The target is a CinA family protein from a Chloroflexota bacterium: MPPDPEIFALAQQVGERLRRQGRSLAVAESCTGGLLGGALTDVPGSSAYFLGGVISYADRVKVEQLQVPEGTLHRHGAVSEETAAAMASGVRRLLRADIGVSITGVSGPDAEGTKPVGLTFIGIAAPTLDISNARMALKRRSRGPTGPPASGGGESIKPSSRGGGESVLTHRFQWTGDRWDNRRRSVIAALELLVQTLGAWH

The starting binder is a 118-residue nanobody (VHH): EVQLVESGGGLVQPGGSLTLSCAASGFTSRFYSDAWYRQAPGKKRELVAAIGVVDKTEYMDSVKGRFTISRDNAKNSVYLQMNSLRAEDTAVYYCARRSLEIKDLISWGQGTLVTVSS

Backbone model:
């Protein structure tokens, strides 16, 4: 199957920016099942910047491989801003990447407890100065309708559970499609956020 | 489905101690995380302590050094040892078991009241 043109174009832009900055990327996926990693590796030469990732579909994998705190899962569940932040930080640490990206959400067709189908969180973990610069640049470049995807909530920055100069930018989304549409939109959103975040870093 | 039954609550003076027990029965996934929560009147339910894979423990800041969560796998039981009790520890305490394998499988006990007062 040829790659989705929109996804491929975004993945190319992510790769170009990572390569120019000399930075590496790791991903932590849950509901997307490896689709983000697949999209990144569709780009020839992606081994120059993409390290790999973890498909932390079962919560045990989030705990054991990504060191998501069990308290986070108890308080907030697997589909939450807090879990997305911990996953992004965890995979960044695990693979010793410059940047960690996470996706956790409810693709459907069934809800997860009180969490509706389509609820999705994406985290980007990076050094605190880089995250702060990304926020400042986004405010200056686009104070209108062109910010993060409009279907989600606003952005949030969380202190890293590891401390020491890491911050995590999180975004909340509410998709309205079927299982495949929600997974596809999650991959697009993650790539769009990366393009925007990396573009602010120069 | 796992059933959780708490016991050990009661009235205790400040500085005293109590041990809460949570007996689990029924089906439990191979990997799970057990926790104690508490809820005081008019307040949100809050996580007090958790114990999970390889018996790694976590505690809320205000109970560290005073409370100890433990587990006896042979008895399928979870415990909360509460020492140096304070008035602000007064709450209904709940045991919970979260599957780390089966999505959205959390079981709750009925709660046991702990009252710390003179």
């Amino acid at each position: 199957m040829p790659p989705d043109p929109e996804i491929f174009a975004l993945a190319q832009q992510v790769g170009e920016r990572l390569r120019r900055q000399g930075r590496s990327l790791a991903v932590a996926e849950s509901c997307t099942g490896g689709l983000l990693g697949g999209a990144l590796t569709d780009v020839p030469g992606s081994s120059a910047y993409f390290l790999g990732g973890v498909i932390s579909y079962a919560d045990r994998v989030k705990v054991e491989q990504l060191q998501v705190p069990e308290g986070t899962l108890h308080r907030h569940g697997a589909v939450s801003e807090e879990t997305a932040a911990a996953m992004a930080s965890g995979v960044r640490r695990l693979l010793r990447a410059d940047i960690g990206v996470s996706i956790t959400g409810v693709s459907g067709p069934d809800a997860e407890g009180t969490k509706p189908v389509g609820l999705t969180f994406i985290g980007i973990a990076a050094p605190t100065l880089d995250i702060s610069n990304a926020r400042m640049a986004l405010k200056r470049r686009s104070r209108g309708p062109t910010g993060p995807p409009a279907s989600g909530g606003g952005e949030s920055i969380k202190p890293s559970s590891r401390g020491g100069g890491e911050s995590v930018l999180t975004h909340r989304f509410q998709w309205t499609g079927d299982r495949w549409d929600n997974r596809r939109r999650s991959v697009i959103a993650a790539l769009e956020l990366l393009v925007q975040t990396l573009g602010a870093w120069h | 489905e796992v059933q959780l039954v708490e016991s050990g609550g009661g009235l205790v003076q400040p500085g005293g101690s109590l041990t809460l027990s949570c007996a689990a029965s029924g089906f439990t996934s191979r990997f799970y995380s057990d926790a104690w929560y508490r809820q005081a009147p008019g307040k949100k339910r809050e996580l007090v302590a958790a114990i999970g894979v390889v018996d790694k423990t976590e505690y809320m800041d205000s109970v560290k050094g005073r409370f100890t969560i433990s587990r006896d796998n042979a008895k399928n039981s979870v415990y909360l040892q509460m020492n140096s009790l304070r008035a602000e520890d007064t709450a209904v305490y709940y045991c919970a078991r979260r599957s780390l394998e089966i999505k959205d499988l959390i079981s709750w006990g009925q709660g046991t009241l702990v009252t710390v007062s003179s």

The site spans a largely helical stretch of the target, from Tyr57 to Ala78, and a loop carrying Glu112 and Gly113. The nanobody meets it with its three binding loops (CDR1, CDR2 and CDR3) and part of its framework. Numbering is sequential along each chain and follows no antibody scheme. Every structure and outcome here is a computed prediction, not a laboratory measurement. The starting binder is the first running best.

## Design 1: position 99

Problem: The binder's Ser99, in CDR3, only grazes target Asp59. Is tighter or looser binding predicted with asparagine in place of Ser99?

Solution: Looser, so serine stays. The variant has no reliable modelled placement on the target. Serine's slight contact does not explain the loss, though a small side chain may suit the loop's shape.

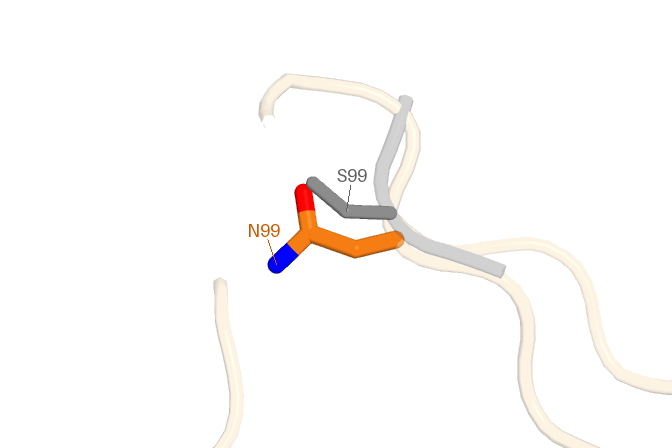
Asparagine in place of binder Ser99, with the old side chain gray and the new one orange; target residues, blue in close-ups, are too distant to appear here. Throughout, dashed lines are the polar contacts of just the one model drawn; some don't hold up in repeat predictions, and the text doesn't count them.

## Design 2: positions 31, 53, 98 and 100

Problem: The binder takes glutamine in place of Phe31, threonine in place of Val53, leucine in place of Arg98 and valine in place of Leu100. Phe31 and Leu100 rest against target Arg60, with which Leu100 also shares a backbone hydrogen bond. Val53 contacts target Glu64 and Glu70, while Arg98 forms a salt bridge with target Asp59 and touches target Leu73. Could these mutations boost predicted affinity?

Solution: No, they are expected to reduce it greatly, and none is kept. No dependable bound arrangement emerges. Losing the salt bridge and some nonpolar surface may contribute, but no single mutation can be blamed.

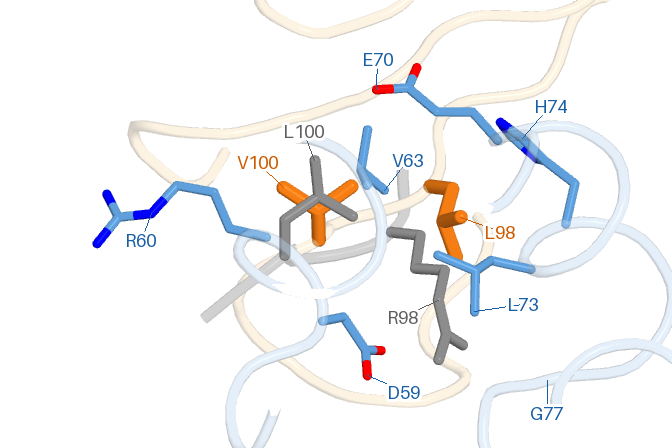
Leucine in place of binder Arg98 and valine in place of Leu100, with target residues including Asp59, Arg60 and Leu73.

## Design 3: position 52

Problem: The binder's Gly52, in CDR2, lightly brushes target Glu70. Sort histidine in place of Gly52 into one of three predicted bins: stronger binder, weaker binder or no change.

Solution: A much weaker binder is predicted, so glycine stays. How the variant would sit is uncertain. Glycine has no side chain, and there may be no room for a ring so near the target helix.

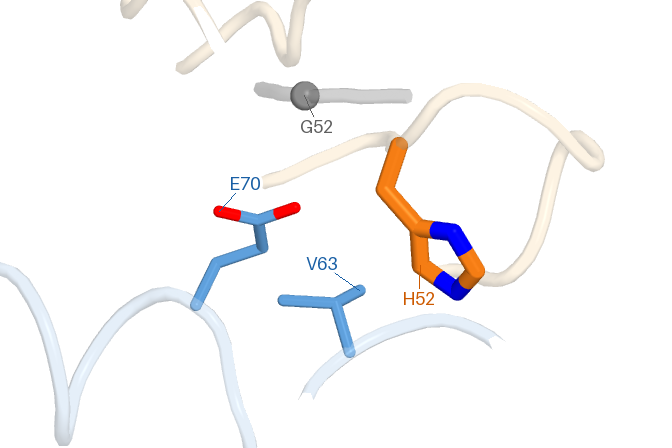
Histidine in place of binder Gly52, with target Val63 and Glu70.

## Design 4: position 35

Problem: The binder's Ala35, in CDR1, lies against target His74. Going by predicted binding, would you regret ordering leucine in place of Ala35?

Solution: Probably; computed binding gets far worse, and alanine is retained. The complex cannot be modelled with confidence. A methyl group seems to fit beside the histidine ring, where the larger leucine could crowd it.

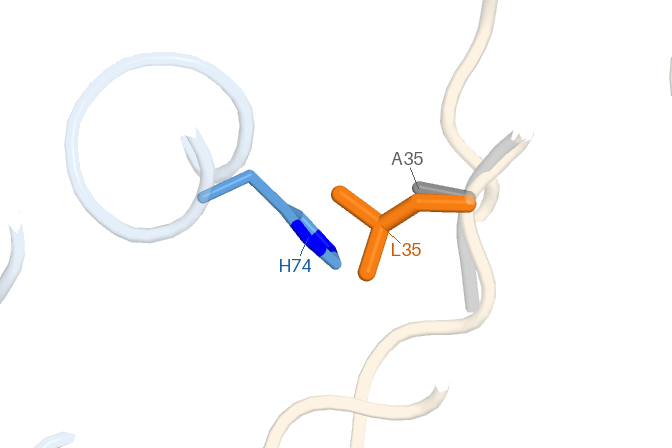
Leucine in place of binder Ala35, laid onto the running best's pose, with target His74.

## Design 5: position 52

Problem: How would modelled binding shift with threonine in place of the binder's Gly52, which just reaches target Glu70?

Solution: It would likely weaken sharply, so glycine again stays. No trustworthy pose is found. Since both histidine and the smaller threonine fare badly, this position may need either the space or the backbone freedom that glycine allows.

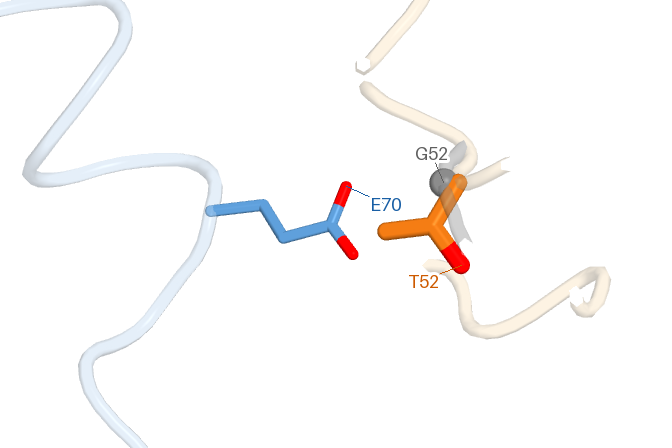
Threonine in place of binder Gly52, overlaid on the running best's pose, with target Glu70.

## Design 6: position 33

Problem: The binder's Ser33, in CDR1, nestles against target Glu70 and His74 and hydrogen-bonds to both. With lysine in place of Ser33, is binding predicted to be tighter than for the running best?

Solution: No; predicted binding is much weaker, and serine remains. The variant's contacts cannot be read reliably. Although lysine's charge complements glutamate, its long chain probably cannot reproduce serine's close-range hydrogen bonds.

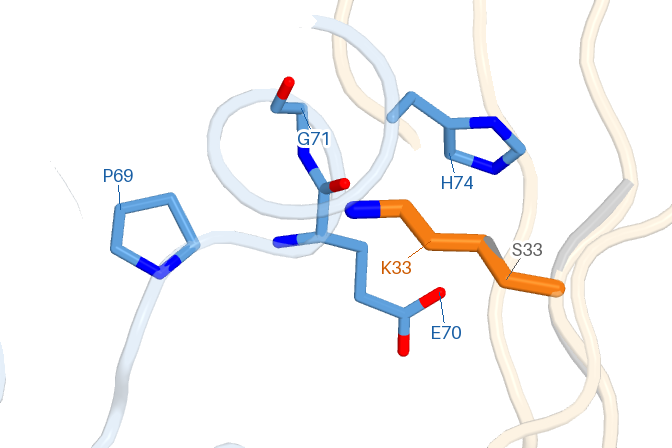
Lysine in place of binder Ser33, laid onto the running best's pose, with target Pro69, Glu70, Gly71 and His74.

## Design 7: position 54

Problem: The binder's Val54, in CDR2, makes no consistent contact with the target. Is tighter or looser binding expected with arginine in place of Val54?

Solution: Much tighter, by prediction, and this design becomes the running best. Arg54 forms a salt bridge with target Glu64, and the binder's Glu58 gains packing against target Glu70. The long, positive side chain probably helps by reaching an acidic group that valine cannot use.

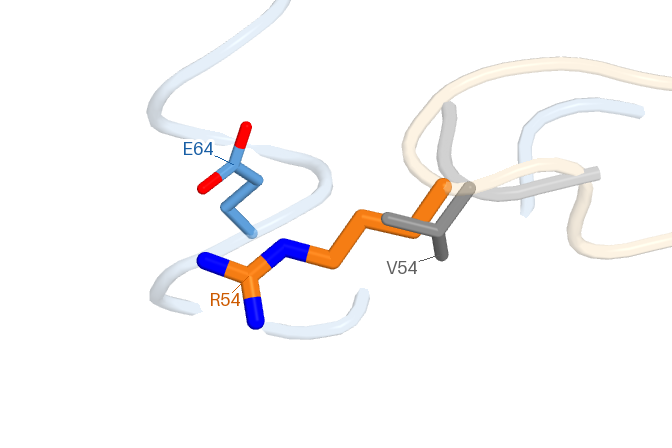
Arginine in place of binder Val54, with target Glu64.

## Design 8: position 104

Problem: The binder's Asp104, in CDR3, touches target Glu112 and hydrogen-bonds to the backbone of target Gly113. Could asparagine in place of Asp104 boost predicted affinity?

Solution: No, it is expected to stay about level, so the running best is unchanged. Asn104 still touches target Glu112 but lacks the hydrogen bond, and binder Glu58 loses contact with target Pro69. Removing a negative charge beside a glutamate may offset those losses.

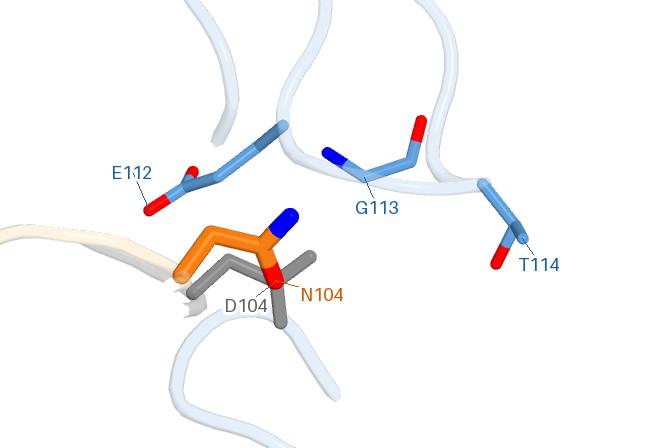
Asparagine in place of binder Asp104, with target Glu112, Gly113 and Thr114.

## Design 9: position 104

Problem: The running best still has Asp104, contacting target Glu112 and Gly113. Does glycine in place of Asp104 give a stronger binder, a weaker binder or no change in the prediction?

Solution: A stronger binder is predicted, and Gly104 joins Arg54 in the running best. Glycine scarcely meets target Glu112, and binder Glu58 loses its packing against target Pro69 and Glu70, so the contacts do not explain the gain. Because neutral asparagine brings no benefit, charge removal alone seems insufficient; glycine's small size or flexibility may let CDR3 settle more comfortably.

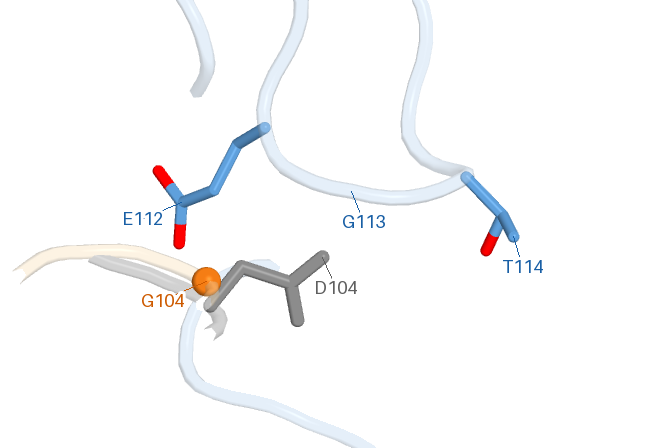
Glycine in place of binder Asp104, with target Glu112, Gly113 and Thr114.

## Design 10: positions 34, 98, 100 and 106

Problem: The binder takes threonine in place of Asp34, tyrosine in place of Arg98, tyrosine in place of Leu100 and lysine in place of Ile106. Asp34 grazes target His74, and Arg98 pairs with target Asp59 and touches target Leu73. Leu100 has packing and backbone hydrogen bonds with target Asp59 and Arg60, while Ile106 has no lasting contact. Would the predictions make you regret ordering this design?

Solution: No, computed binding improves, and all four mutations enter the running best. Tyr98 lies against target Asp59, Leu73 and His74, hydrogen-bonding to the target's Asp59 and Ala78 backbone. Tyr100 contacts target Asp59, Arg60 and Glu70, keeps the backbone bond to Asp59 and hydrogen-bonds to Glu70. Lys106 bonds to the backbone of target His74, which Thr34 only brushes.

Elsewhere, binder Glu58 regains its packing, and binder Tyr37 loses its bond to the target's His74 side chain. The tyrosines plausibly suit this surface by combining broad rings with hydroxyls that bond to acidic groups, but credit belongs to the set as a whole.

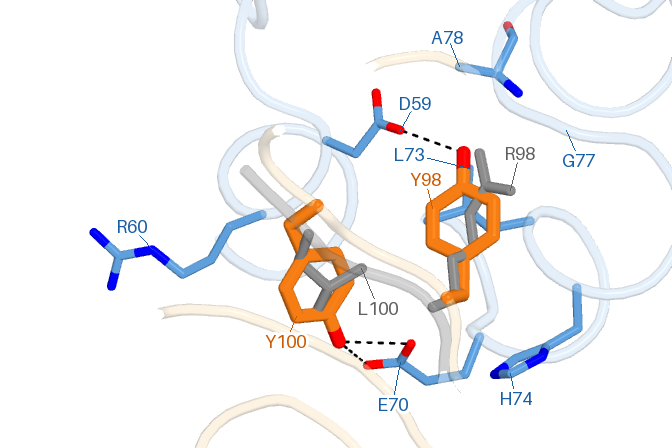
Tyrosines in place of binder Arg98 and Leu100, with target residues including Asp59, Arg60, Glu70, His74 and Ala78.

## Design 11: position 100

Problem: The binder's Tyr100 now spans target Asp59, Arg60 and Glu70. How would predicted binding shift with alanine in place of Tyr100?

Solution: It would likely weaken greatly, so tyrosine stays. The modelled binder finds no convincing position. A methyl group presumably replaces neither the ring's packing nor the hydrogen bond to target Glu70.

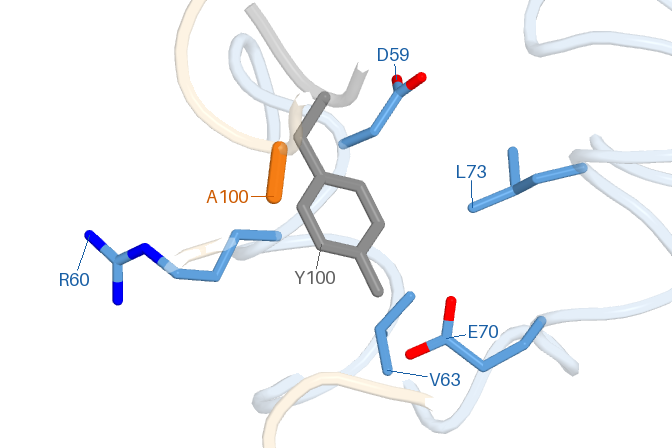
Alanine in place of binder Tyr100, with target residues including Asp59, Arg60 and Glu70.

## Design 12: position 99

Problem: The binder's Ser99, now between two tyrosines, still only skims target Asp59. Is a variant with asparagine in place of Ser99 expected to bind more tightly than the running best?

Solution: No; modelled binding is far weaker, and serine is kept. Asn99 makes no stable target contact. Binder Ser33 loses its hydrogen bond to target Glu70 and its packing against target His74, and binder Glu58 loses packing against target Glu70. Meanwhile, binder Tyr37 regains its bond to target His74, and binder Tyr100 reaches target Val63 and Leu73. Asparagine hurts in both backgrounds, suggesting that serine helps position the surrounding loops.

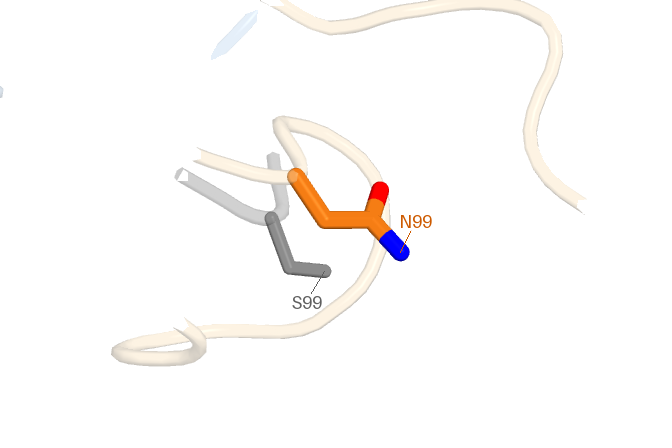
Asparagine in place of binder Ser99, with no target residue near enough to be drawn.

## Design 13: position 100

Problem: The binder's Tyr100 rests on target Asp59 and Arg60 and hydrogen-bonds to target Glu70. Is tighter or looser binding predicted with arginine in place of Tyr100?

Solution: Far looser, so the running best stands. The predicted pose is too uncertain to give contacts. Despite the acidic neighbours, a positive charge may sit poorly beside target Arg60. Together with the alanine result, this suggests a preference for a bulky, uncharged side chain.

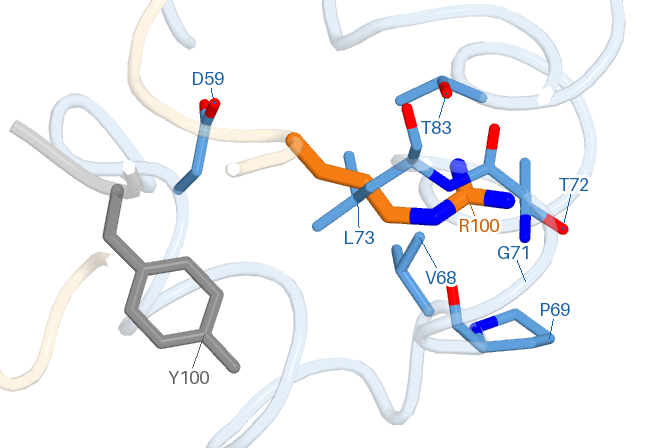
Arginine in place of binder Tyr100, overlaid on the running best's pose, with target residues including Asp59, Pro69 and Leu73.

## Design 14: position 103

Problem: The binder's Lys103, in CDR3, hydrogen-bonds to the backbone of target Tyr57 and lies against target Glu112. Could tyrosine in place of Lys103 boost computed affinity?

Solution: No, a large drop is predicted, and lysine stays. Tyr103 keeps both contacts and adds packing against target Asp59, so the contacts alone do not explain the result. Lysine's positive charge may matter near these acidic residues.

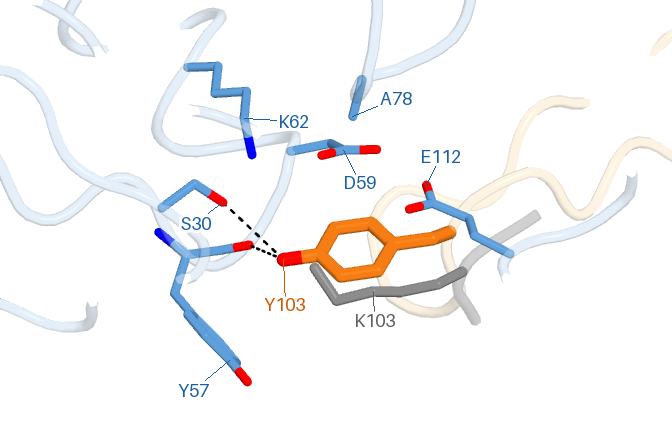
Tyrosine in place of binder Lys103, with target residues including Tyr57, Asp59 and Glu112.

## Design 15: positions 98, 100, 103 and 106

Problem: The binder takes leucine in place of both Tyr98 and Tyr100, proline in place of Lys103 and arginine in place of Lys106. The tyrosines cover target residues including Asp59, Glu70 and His74, while the lysines bond to the backbones of target Tyr57 and His74, respectively. Which predicted bin fits: stronger binder, weaker binder or no change?

Solution: A far weaker binder is predicted, and none of the mutations is kept. No clear binding arrangement is found. Leucines lack the tyrosines' hydroxyls, and proline may distort CDR3, but the individual effects cannot be separated.

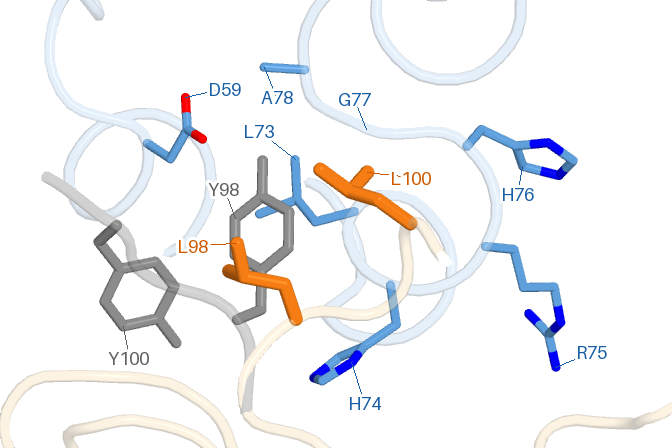
Leucines in place of binder Tyr98 and Tyr100, laid onto the running best's pose, with target residues including Asp59, Leu73, His74 and Ala78.

## The overall best and what the target favors

Design 10 is the overall best: EVQLVESGGGLVQPGGSLTLSCAASGFTSRFYSTAWYRQAPGKKRELVAAIGVRDKTEYMDSVKGRFTISRDNAKNSVYLQMNSLRAEDTAVYYCARYSYEIKGLKSWGQGTLVTVSS

It differs from the start by carrying Thr34, Arg54, Tyr98, Tyr100, Gly104 and Lys106. Its predicted binding is far better than the start's, though its interface is modelled with only moderate confidence.

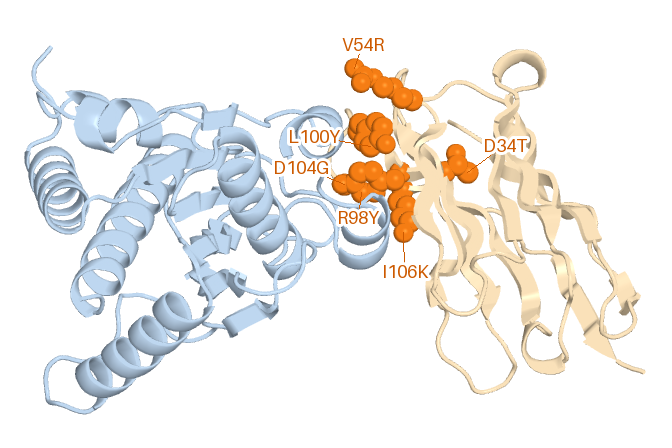
The whole final complex, with the target pale blue, the binder pale orange and the side chains that differ from the start as orange spheres.

The predictions favor a binder that complements the target's acidic groups in specific places: arginine at binder position 54 for target Glu64, and lysine at 103 near target Glu112. They favor tyrosine at binder position 100, across target Asp59, Arg60 and Glu70. Binder Tyr98 and Lys106 extend the interface around target His74, although their benefit, like any from Thr34, is seen only within a group. The binder's Phe31 and Val53 and its framework residues Tyr37, Leu47 and Glu58 supply further contacts, none tested alone.

Elsewhere the predictions favor small binder residues: Ser33, Ala35 and Gly52 facing the target's Glu70 and His74, and Ser99 and Gly104 within CDR3. They argue against enlarging these, replacing Tyr100 with a tiny or positively charged side chain, or trading Lys103 for tyrosine.